# Editing a nanobody against a NIPSNAP domain protein

The target was a NIPSNAP domain-containing protein from Bacilli, and the sequence used may represent just one domain of it. The site spanned helices, strands and nearby loops, and the binder was a nanobody. All structures, and all judgments of whether binding rose, fell or held, were computed rather than measured.

Target sequence: MEVRLTKYRIKEGKSKRVDEWMDMLNENMDKVLIILKNENLYVETMFREKSSDGEFLYWYAIKGREVEVELTEEETNNKNEIIKKHMEFWEECIVPEEQPVINTEVVMIPKNIQEKMN

Starting nanobody: QVQLQESGGGLVQAGGSLRLSCAASGRTSSINAMGWFRQAPGTEREFVAAIIVLLDRTYYADSVKGRFTISIDKAKNTVYLQMNSLKPEDTAVYYCAAERFWLGGGRPDYWGQGTQVTVSS

Backbone model:
């Protein structure tokens, strides 16, 4: 199991496009969840911060071990559609990353919840 | 669960060309991006080129734009780096890398062993 936090700088003038990006993910949650299934991701959360130093997007994830997942053709097409849109927003909105990952120090998950994360 | 195997490195005179190959095996359906990094002695590993598989989109470091071309043979799960107009400063170990690049950019999840490229003046 891996827990990761990554910080990304949003390009100047792209705040509204990031709004549209987040709307796209929220409006297509059923397809987004196919991606999480395929990658064995348990949790993903995106946070946005405005500060005097700029605007940032934080990416929090809890990922299990790589497992074989069988997807139907329809599921595969649906996930690829969302990945493509997501990557297009990424390219438009995110400054190329210099330090994409923040060190994970402690992970605190109650045992009954952790048992559901293989 | 994904293995990457580079080939095609070697010694070449300045102005010459080389073509690197990187064959991916294992669970390649989870790979969203493949690319190349390089590291010269005493330096940090630096980005060279990448291809986003689903977008068929390529990216290059400024230092190699116009000289290097990345491409993919999806049937063979193999990415290539065509390096033209080579300079002594291109001398490095070149690493193939792959990312499970699903909901945002990050670090490569898989690395190859590296292949040495040496450009003599």
């Amino acid at each position: 199991m891996e827990v990761r936090l990554t910080k990304y700088r949003i390009k100047e003038g792209k705040s509204k496009r990031v709004d549209e990006w987040m709307d796209m993910l929220n409006e297509n949650m059923d397809k987004v969840l196919i991606i999480l299934k395929n990658e064995n991701l348990y949790v993903e959360t995106m946070f946005r911060e405005k500060s005097s130093d700029g605007e940032f997007l934080y990416w929090y994830a809890i990922k299990g071990r790589e497992v074989e997942v069988e997807l139907t053709e329809e599921e595969t097409n649906n996930k690829n559609e969302i990945i493509k849109k997501h990557m297009e927003f990424w390219e438009e909105c995110i400054v190329p990353e210099e330090q994409p990952v923040i060190n994970t120090e402690v992970v605190m998950i109650p045992k009954n919840i952790q048992e559901k994360m293989n | 669960q994904v293995q990457l195997q580079e080939s095609g490195g070697g010694l070449v005179q300045a102005g010459g060309s080389l073509r690197l190959s990187c064959a991916a095996s294992g669970r390649t359906s989870s790979i969203n991006a493949m690319g190349w990094f390089r590291q010269a002695p005493g330096t940090e590993r630096e980005f060279v080129a990448a291809i986003i598989v689903l977008l068929d989109r390529t990216y290059y470091a400024d230092s190699v734009k116009g000289r290097f071309t990345i491409s993919i043979d999806k049937a063979k799960n193999t990415v290539y780096l065509q390096m033209n107009s080579l300079k002594p400063e291109d001398t490095a170990v070149y690493y193939c890398a792959a990312e499970r690049f699903w909901l945002g950019g990050g670090r490569p999840d898989y690395w190859g062993q590296g292949t040495q490229v040496t450009v003599s003046s």

Numbering runs sequentially along each chain, without an antibody numbering scheme, and edits always refer to the binder.

In the starting model, the binder's CDR1 loop reached target N38 and V67, while CDR2 lay along the target helix running from N80 to E91. CDR3 met the target's strand residues Y8, E44 and W59, as well as its acidic E39 and E66. Each trial was made on the running best, initially this design.

## Trial 1: G104I/R107F

The interaction made by the G104I/R107F variant was predicted to keep the strength of the running best. In CDR3, glycine 104 had grazed target W59, and isoleucine only brushed target Y8 and W90. Phenylalanine at 107 rested on target V101, as arginine had, while binder R100 lost its salt bridge to target E66. The added hydrophobic bulk apparently found little new to grip, and neither edit was kept.

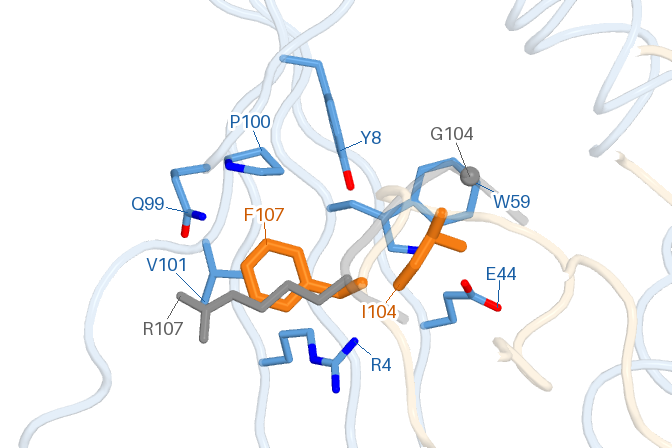
R107F and G104I near target Y8, W59 and V101, with old side chains gray, new ones orange and target residues blue. Here and below, any dashes link polar atoms that lie close in one sampled model; the text goes by what most predictions agree on, which may be fewer bonds.

## Trial 2: S30D/L55P/R57T/L103D

With S30D/L55P/R57T/L103D engineered in, the binder was predicted to be a looser partner. No reliable pose emerged, so only the old contacts offered clues. Binder L55 had lain against target K84, M87 and E88, R57 had paired with target E91, and L103 had touched target W59 and H86. S30 had sat near target E39. The aspartates may have been unwelcome beside acidic or aromatic residues, and proline may have distorted CDR2. The causes could not be separated, and all four edits were dropped.

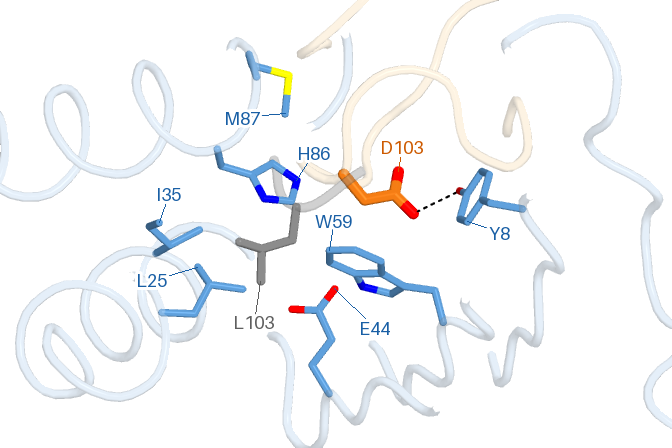
L103D with target Y8, E44, W59 and H86.

## Trial 3: G105P/R107Y

Recognition of the target was predicted to improve with G105P/R107Y. Proline preserved the backbone hydrogen bond from position 105 to target Y8 and added packing against target M87 and W90. Its ring may also have stiffened CDR3. Tyrosine at 107 kept the contact with target V101 and leaned on target R4, a plausibly better neighbor for an aromatic ring than for another arginine. Neither edit was tested alone, and both entered the running best.

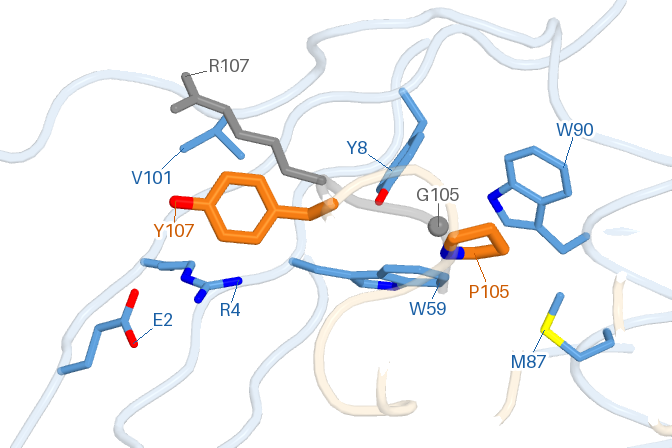
R107Y and G105P with target R4, Y8, M87, W90 and V101.

## Trial 4: L54I/F101Y

For this binder, L54I/F101Y was computed to be binding-neutral. In CDR2, isoleucine still touched target I83 and K84 but traded N80 for M87, and binder L55 slipped off target K84. In CDR3, the more polar tyrosine left the phenylalanine's partners, target I35, H86 and M87, for R4, E39 and L41. The exchanges seemed to cancel, and the pair was set aside.

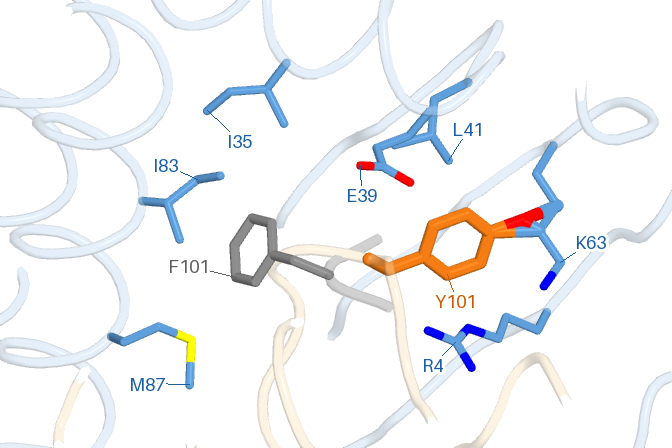
F101Y among target R4, I35, E39, L41 and M87.

## Trial 5: I52W/D109E

The predicted outcome for I52W/D109E was no change in affinity. Tryptophan in CDR2 met target M87 just as the smaller isoleucine had. In CDR3, glutamate gave up the aspartate's salt bridge to target R4 and found no stable partner, suggesting that this bridge contributed little. Neither edit was retained.

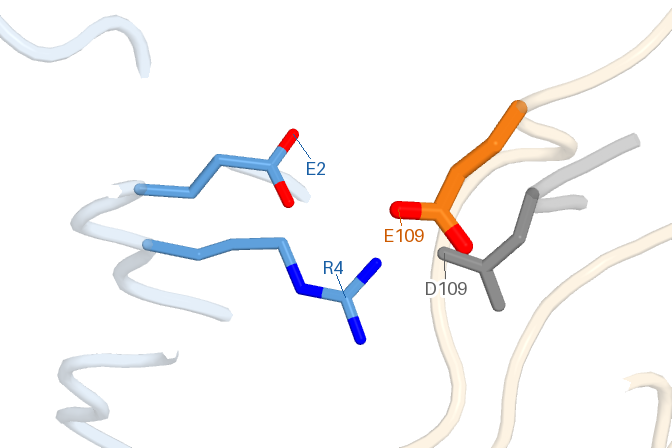
D109E with target E2 and R4.

## Trial 6: N32D/Y110E

The N32D/Y110E variant was expected to bind about as strongly as the running best. Position 32 in CDR1 remained marginal, skimming target I83 and now M87. Binder Y110 had hydrogen-bonded to and packed against target E66, whereas glutamate put a like charge beside it. Binder R100 and L103 also lost some packing. The contacts did not explain why this cost so little, and the running best stood.

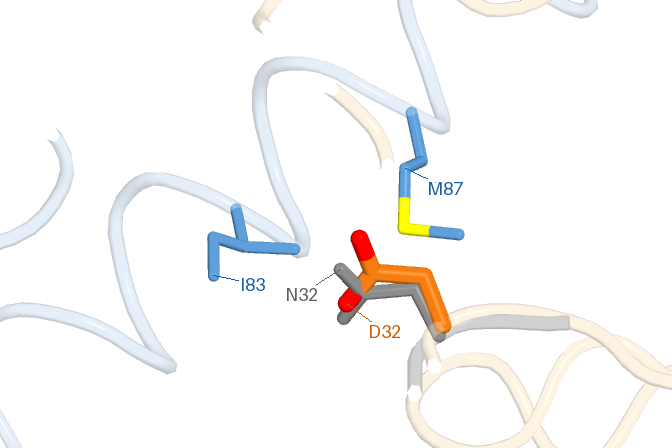
N32D beside target I83 and M87.

## Trial 7: G104D/Y110M

Engineering in G104D/Y110M was predicted to leave the binder an unchanged partner. Where glycine had barely reached the target, aspartate formed a salt bridge with target R4 and hydrogen bonds with T6 and Y8. Methionine at 110, however, let go of target E66. The pose shifted, bringing new packing for binder F101 and W102 but separating R100 from target E39. Gains and losses may have balanced, and neither edit was kept.

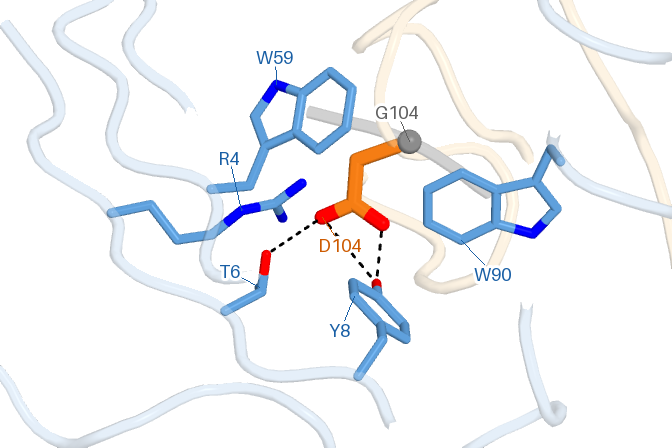
G104D with target R4, T6 and Y8.

## Trial 8: R27K/L54Q/L55H/R100K

With R27K/L54Q/L55H/R100K, modelled recognition deteriorated sharply, and the binder could not be placed with confidence. Binder R27 had hydrogen-bonded to target N38, and R100 had bridged target E39 and E66. Lysine keeps the charge but lacks arginine's broad hydrogen-bonding head. Both CDR2 leucines, previously packed along the target helix, also became more polar. Any of these changes could have mattered, and all were discarded.

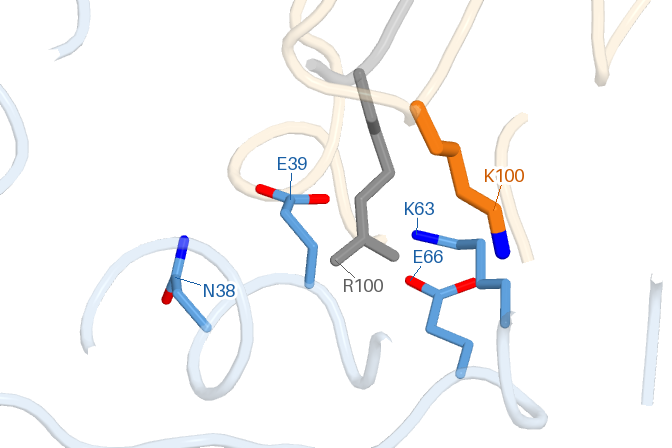
R100K with target N38, E39, K63 and E66.

## Trial 9: R57K/L103P

R57K/L103P was predicted neither to help nor to hinder binding. Lysine preserved the CDR2 salt bridge to target E91, though not the arginine's packing. Proline stayed against target W59, like leucine, and added a backbone hydrogen bond to target H86. Lost packing at binder R100 and Y107 perhaps offset that addition. The edits were not carried forward.

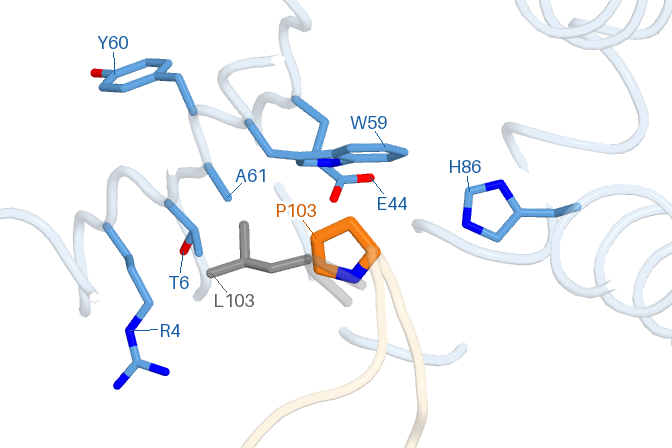
L103P near target E44, W59 and H86.

## Trial 10: R57S/F101V/W102G/L103K

For R57S/F101V/W102G/L103K, the prediction was a gain of affinity. Serine replaced the salt bridge to target E91 with a hydrogen bond, and binder L55 gained packing on that glutamate. Valine at 101 settled on target I83, leaving the phenylalanine's partners I35, H86 and M87. Glycine at 102 surrendered the tryptophan's contacts with target E2, R4, L41, A61 and K63. Lysine at 103 left target W59 and made a backbone hydrogen bond to target Y8, although its charge lay near target R4.

The contacts alone did not account for the gain. Removing two bulky rings may have let CDR3 seat more comfortably. All four edits joined the running best, with no way to credit any one.

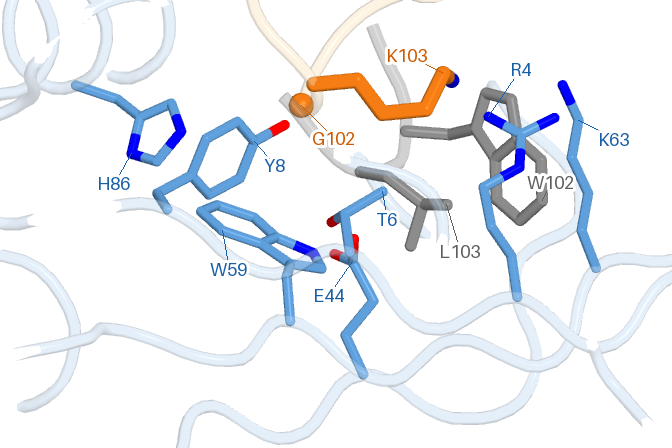
L103K and W102G with target R4, Y8, E44, W59 and H86.

## Trial 11: P105L/Y107E

The P105L/Y107E variant lost much of the running best's predicted strength and yielded no dependable pose. Binder P105 had rested on target W90, and Y107 on target R4 and V101. Leucine removed the proline's backbone constraint, while glutamate replaced an aromatic surface with a charge, probably a poor match for the target's valine. Both edits were rejected.

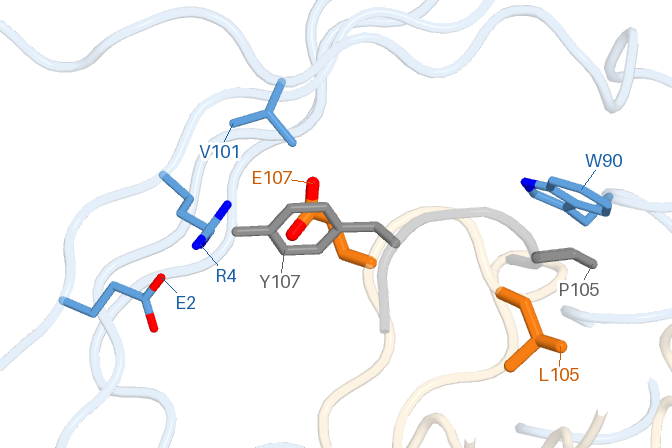
Y107E and P105L with target R4, W90 and V101.

## Trial 12: N32I/L54F

With N32I/L54F built in, the binder was predicted to be a much tighter partner. Isoleucine met target M87 as asparagine had, but offered a nonpolar surface better suited to methionine. Phenylalanine kept the leucine's contacts with target I83 and K84 and extended to N80. Elsewhere, binder S30 gained a hydrogen bond to target K79 and G104 a backbone hydrogen bond to target Y8, while L55 left target K84. Fuller hydrophobic coverage of the helix was a plausible explanation, and the pair was adopted together.

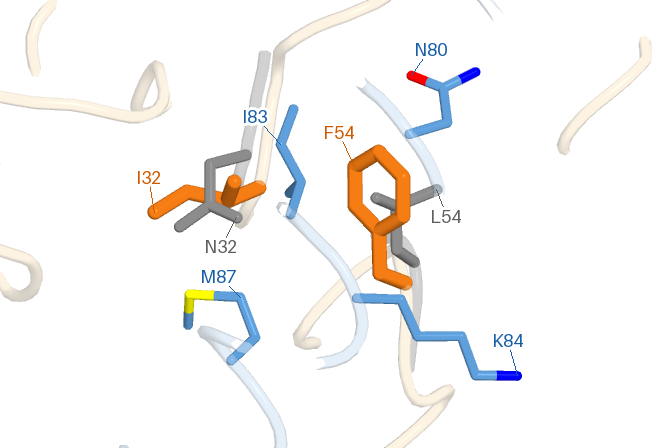
L54F and N32I against target N80, I83, K84 and M87.

## Trial 13: S29Y/S30Y

Recognition was expected to deteriorate greatly with S29Y/S30Y. Both CDR1 serines had hydrogen-bonded to target K79, and S30 also to target N38 and E39. Tyrosine retains a hydroxyl but holds it on a far larger side chain, which probably could not fit the same space. No convincing pose was found, and the serines stayed.

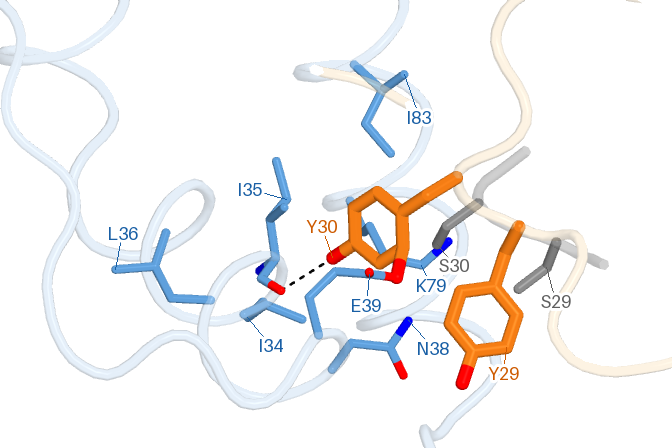
S30Y and S29Y near target N38, E39 and K79.

## Trial 14: P105A/Y107E

P105A/Y107E was computed to hinder binding severely, leaving no trustworthy pose. In the running best, binder P105 now nestled among target Y8, W59 and W90. Y107 lay on target T6 and V101 and hydrogen-bonded to the backbone of target Q99. A small residue at 105 thus fared no better than leucine, but both variants carried Y107E, which alone might have explained their losses. Neither edit was kept.

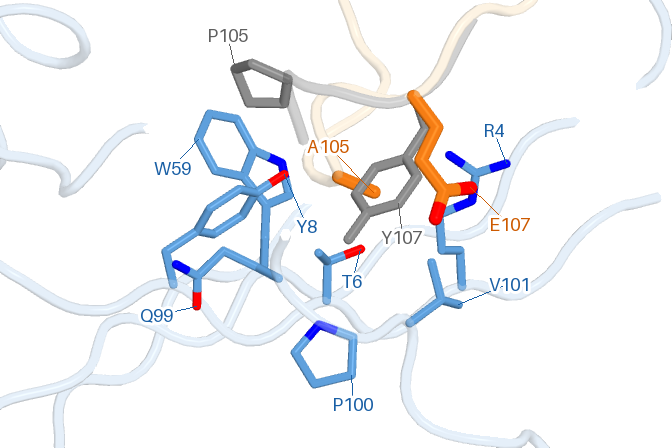
P105A and Y107E, laid onto the earlier design's pose, with target T6, Y8, W59, Q99 and V101.

## Trial 15: G104V/P105W

The predicted outcome for G104V/P105W was a large loss of affinity. Valine gave up the glycine's backbone hydrogen bond to target Y8 and packed against target R4, T6 and V101. Tryptophan retained the proline's contacts and added target H86 and M87. Meanwhile, binder K103 lost a salt bridge to target E2, and Y110 its packing on target E66. Despite touching more of the target, the bulkier pair may have strained the loop. It was discarded.

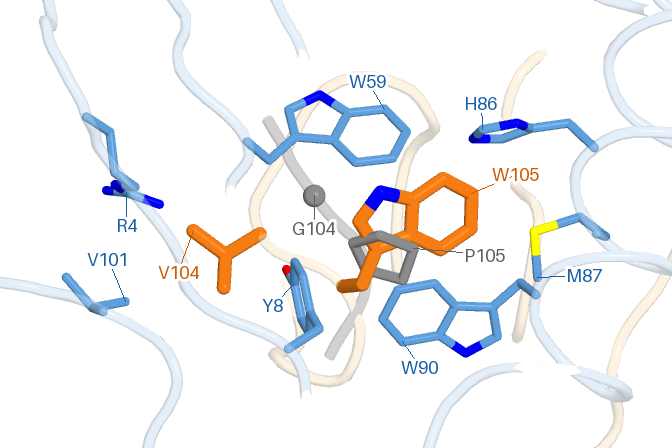
P105W and G104V with target R4, Y8, W59, W90 and V101.

## Trial 16: R27P/R100G

The modelled interaction of the R27P/R100G variant was far weaker than that of the running best. Binder R27 had hydrogen-bonded to target N38 and the backbone of V67 and formed a salt bridge with E66, which proline merely grazed. Glycine at 100 lost the salt bridge to target E39. Binder Q1 and S30 also shed hydrogen bonds, and new contacts with target R4 and K84 evidently did not compensate. The arginines, which seemed to anchor this acidic patch, were left in place.

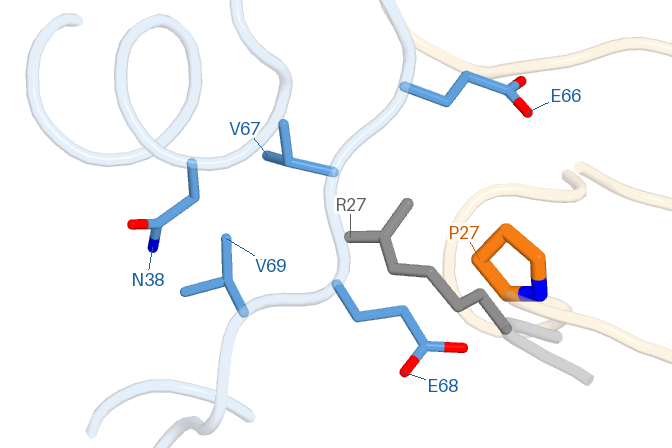
R27P with target N38, E66 and V67.

## Trial 17: R27N/Y59F/G104L/Y110R

Introducing R27N/Y59F/G104L/Y110R was predicted to make the binder a far looser partner, with no credible pose. Asparagine lacked the reach and charge of R27, and phenylalanine lacked the hydroxyl through which binder Y59 had bonded to target E91. Leucine may have disturbed the backbone bond from G104 to target Y8, while arginine replaced the tyrosine facing target E66. Earlier variants had tolerated changes at 104 and 110, making the other two edits tentative suspects. None was retained.

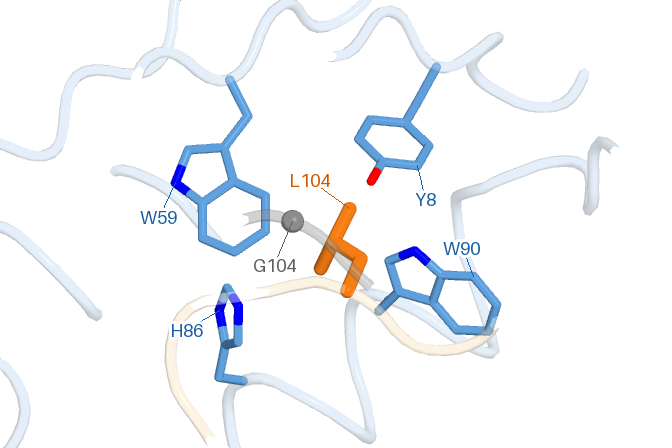
G104L near target Y8, W59, H86 and W90.

## What this target wants from a binder

The best design overall came from trial 12 and carried N32I/L54F/R57S/F101V/W102G/L103K/G105P/R107Y. It was predicted to bind far better than the start, with a confidently modelled interface.

Final nanobody: QVQLQESGGGLVQAGGSLRLSCAASGRTSSIIAMGWFRQAPGTEREFVAAIIVFLDSTYYADSVKGRFTISIDKAKNTVYLQMNSLKPEDTAVYYCAAERVGKGPGYPDYWGQGTQVTVSS

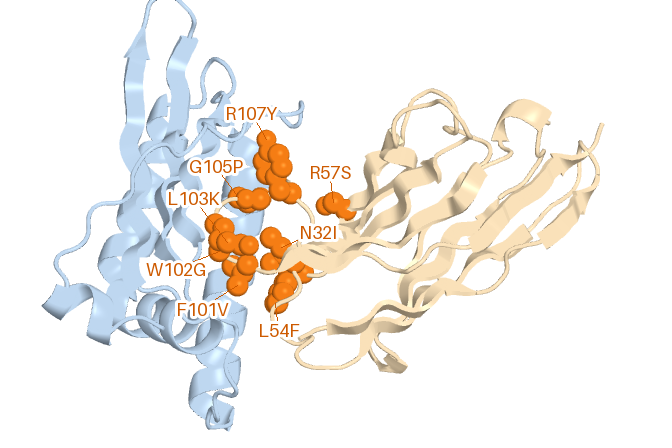
The whole final complex, with the target pale blue, the binder pale orange and side chains that differ from the start as orange spheres.

Along the target helix bearing I83, K84 and M87, the predictions favored hydrophobic coverage from binder I32, I52, F54 and L55, with the hydroxyls of S57 and Y59 meeting target E91. Around target N38, E39, E66 and K79, they favored arginines at binder 27 and 100 and small serines at 29 and 30. Every variant replacing either arginine fared much worse, although always alongside other edits.

In CDR3, the favored arrangement was a compact V101 and G102, followed by K103 reaching target E2 and G104 bonding to target Y8. Binder P105 sat among target Y8, W59 and W90, and Y107 covered target T6 and V101. Binder positions 109 and 110 appeared more forgiving in the earlier designs.

The predictions argued against tyrosines at 29 and 30, paired bulky residues at 104 and 105, and replacing P105 while putting an acid at 107. Because edits came in groups, these preferences are firmer for combinations than for single residues.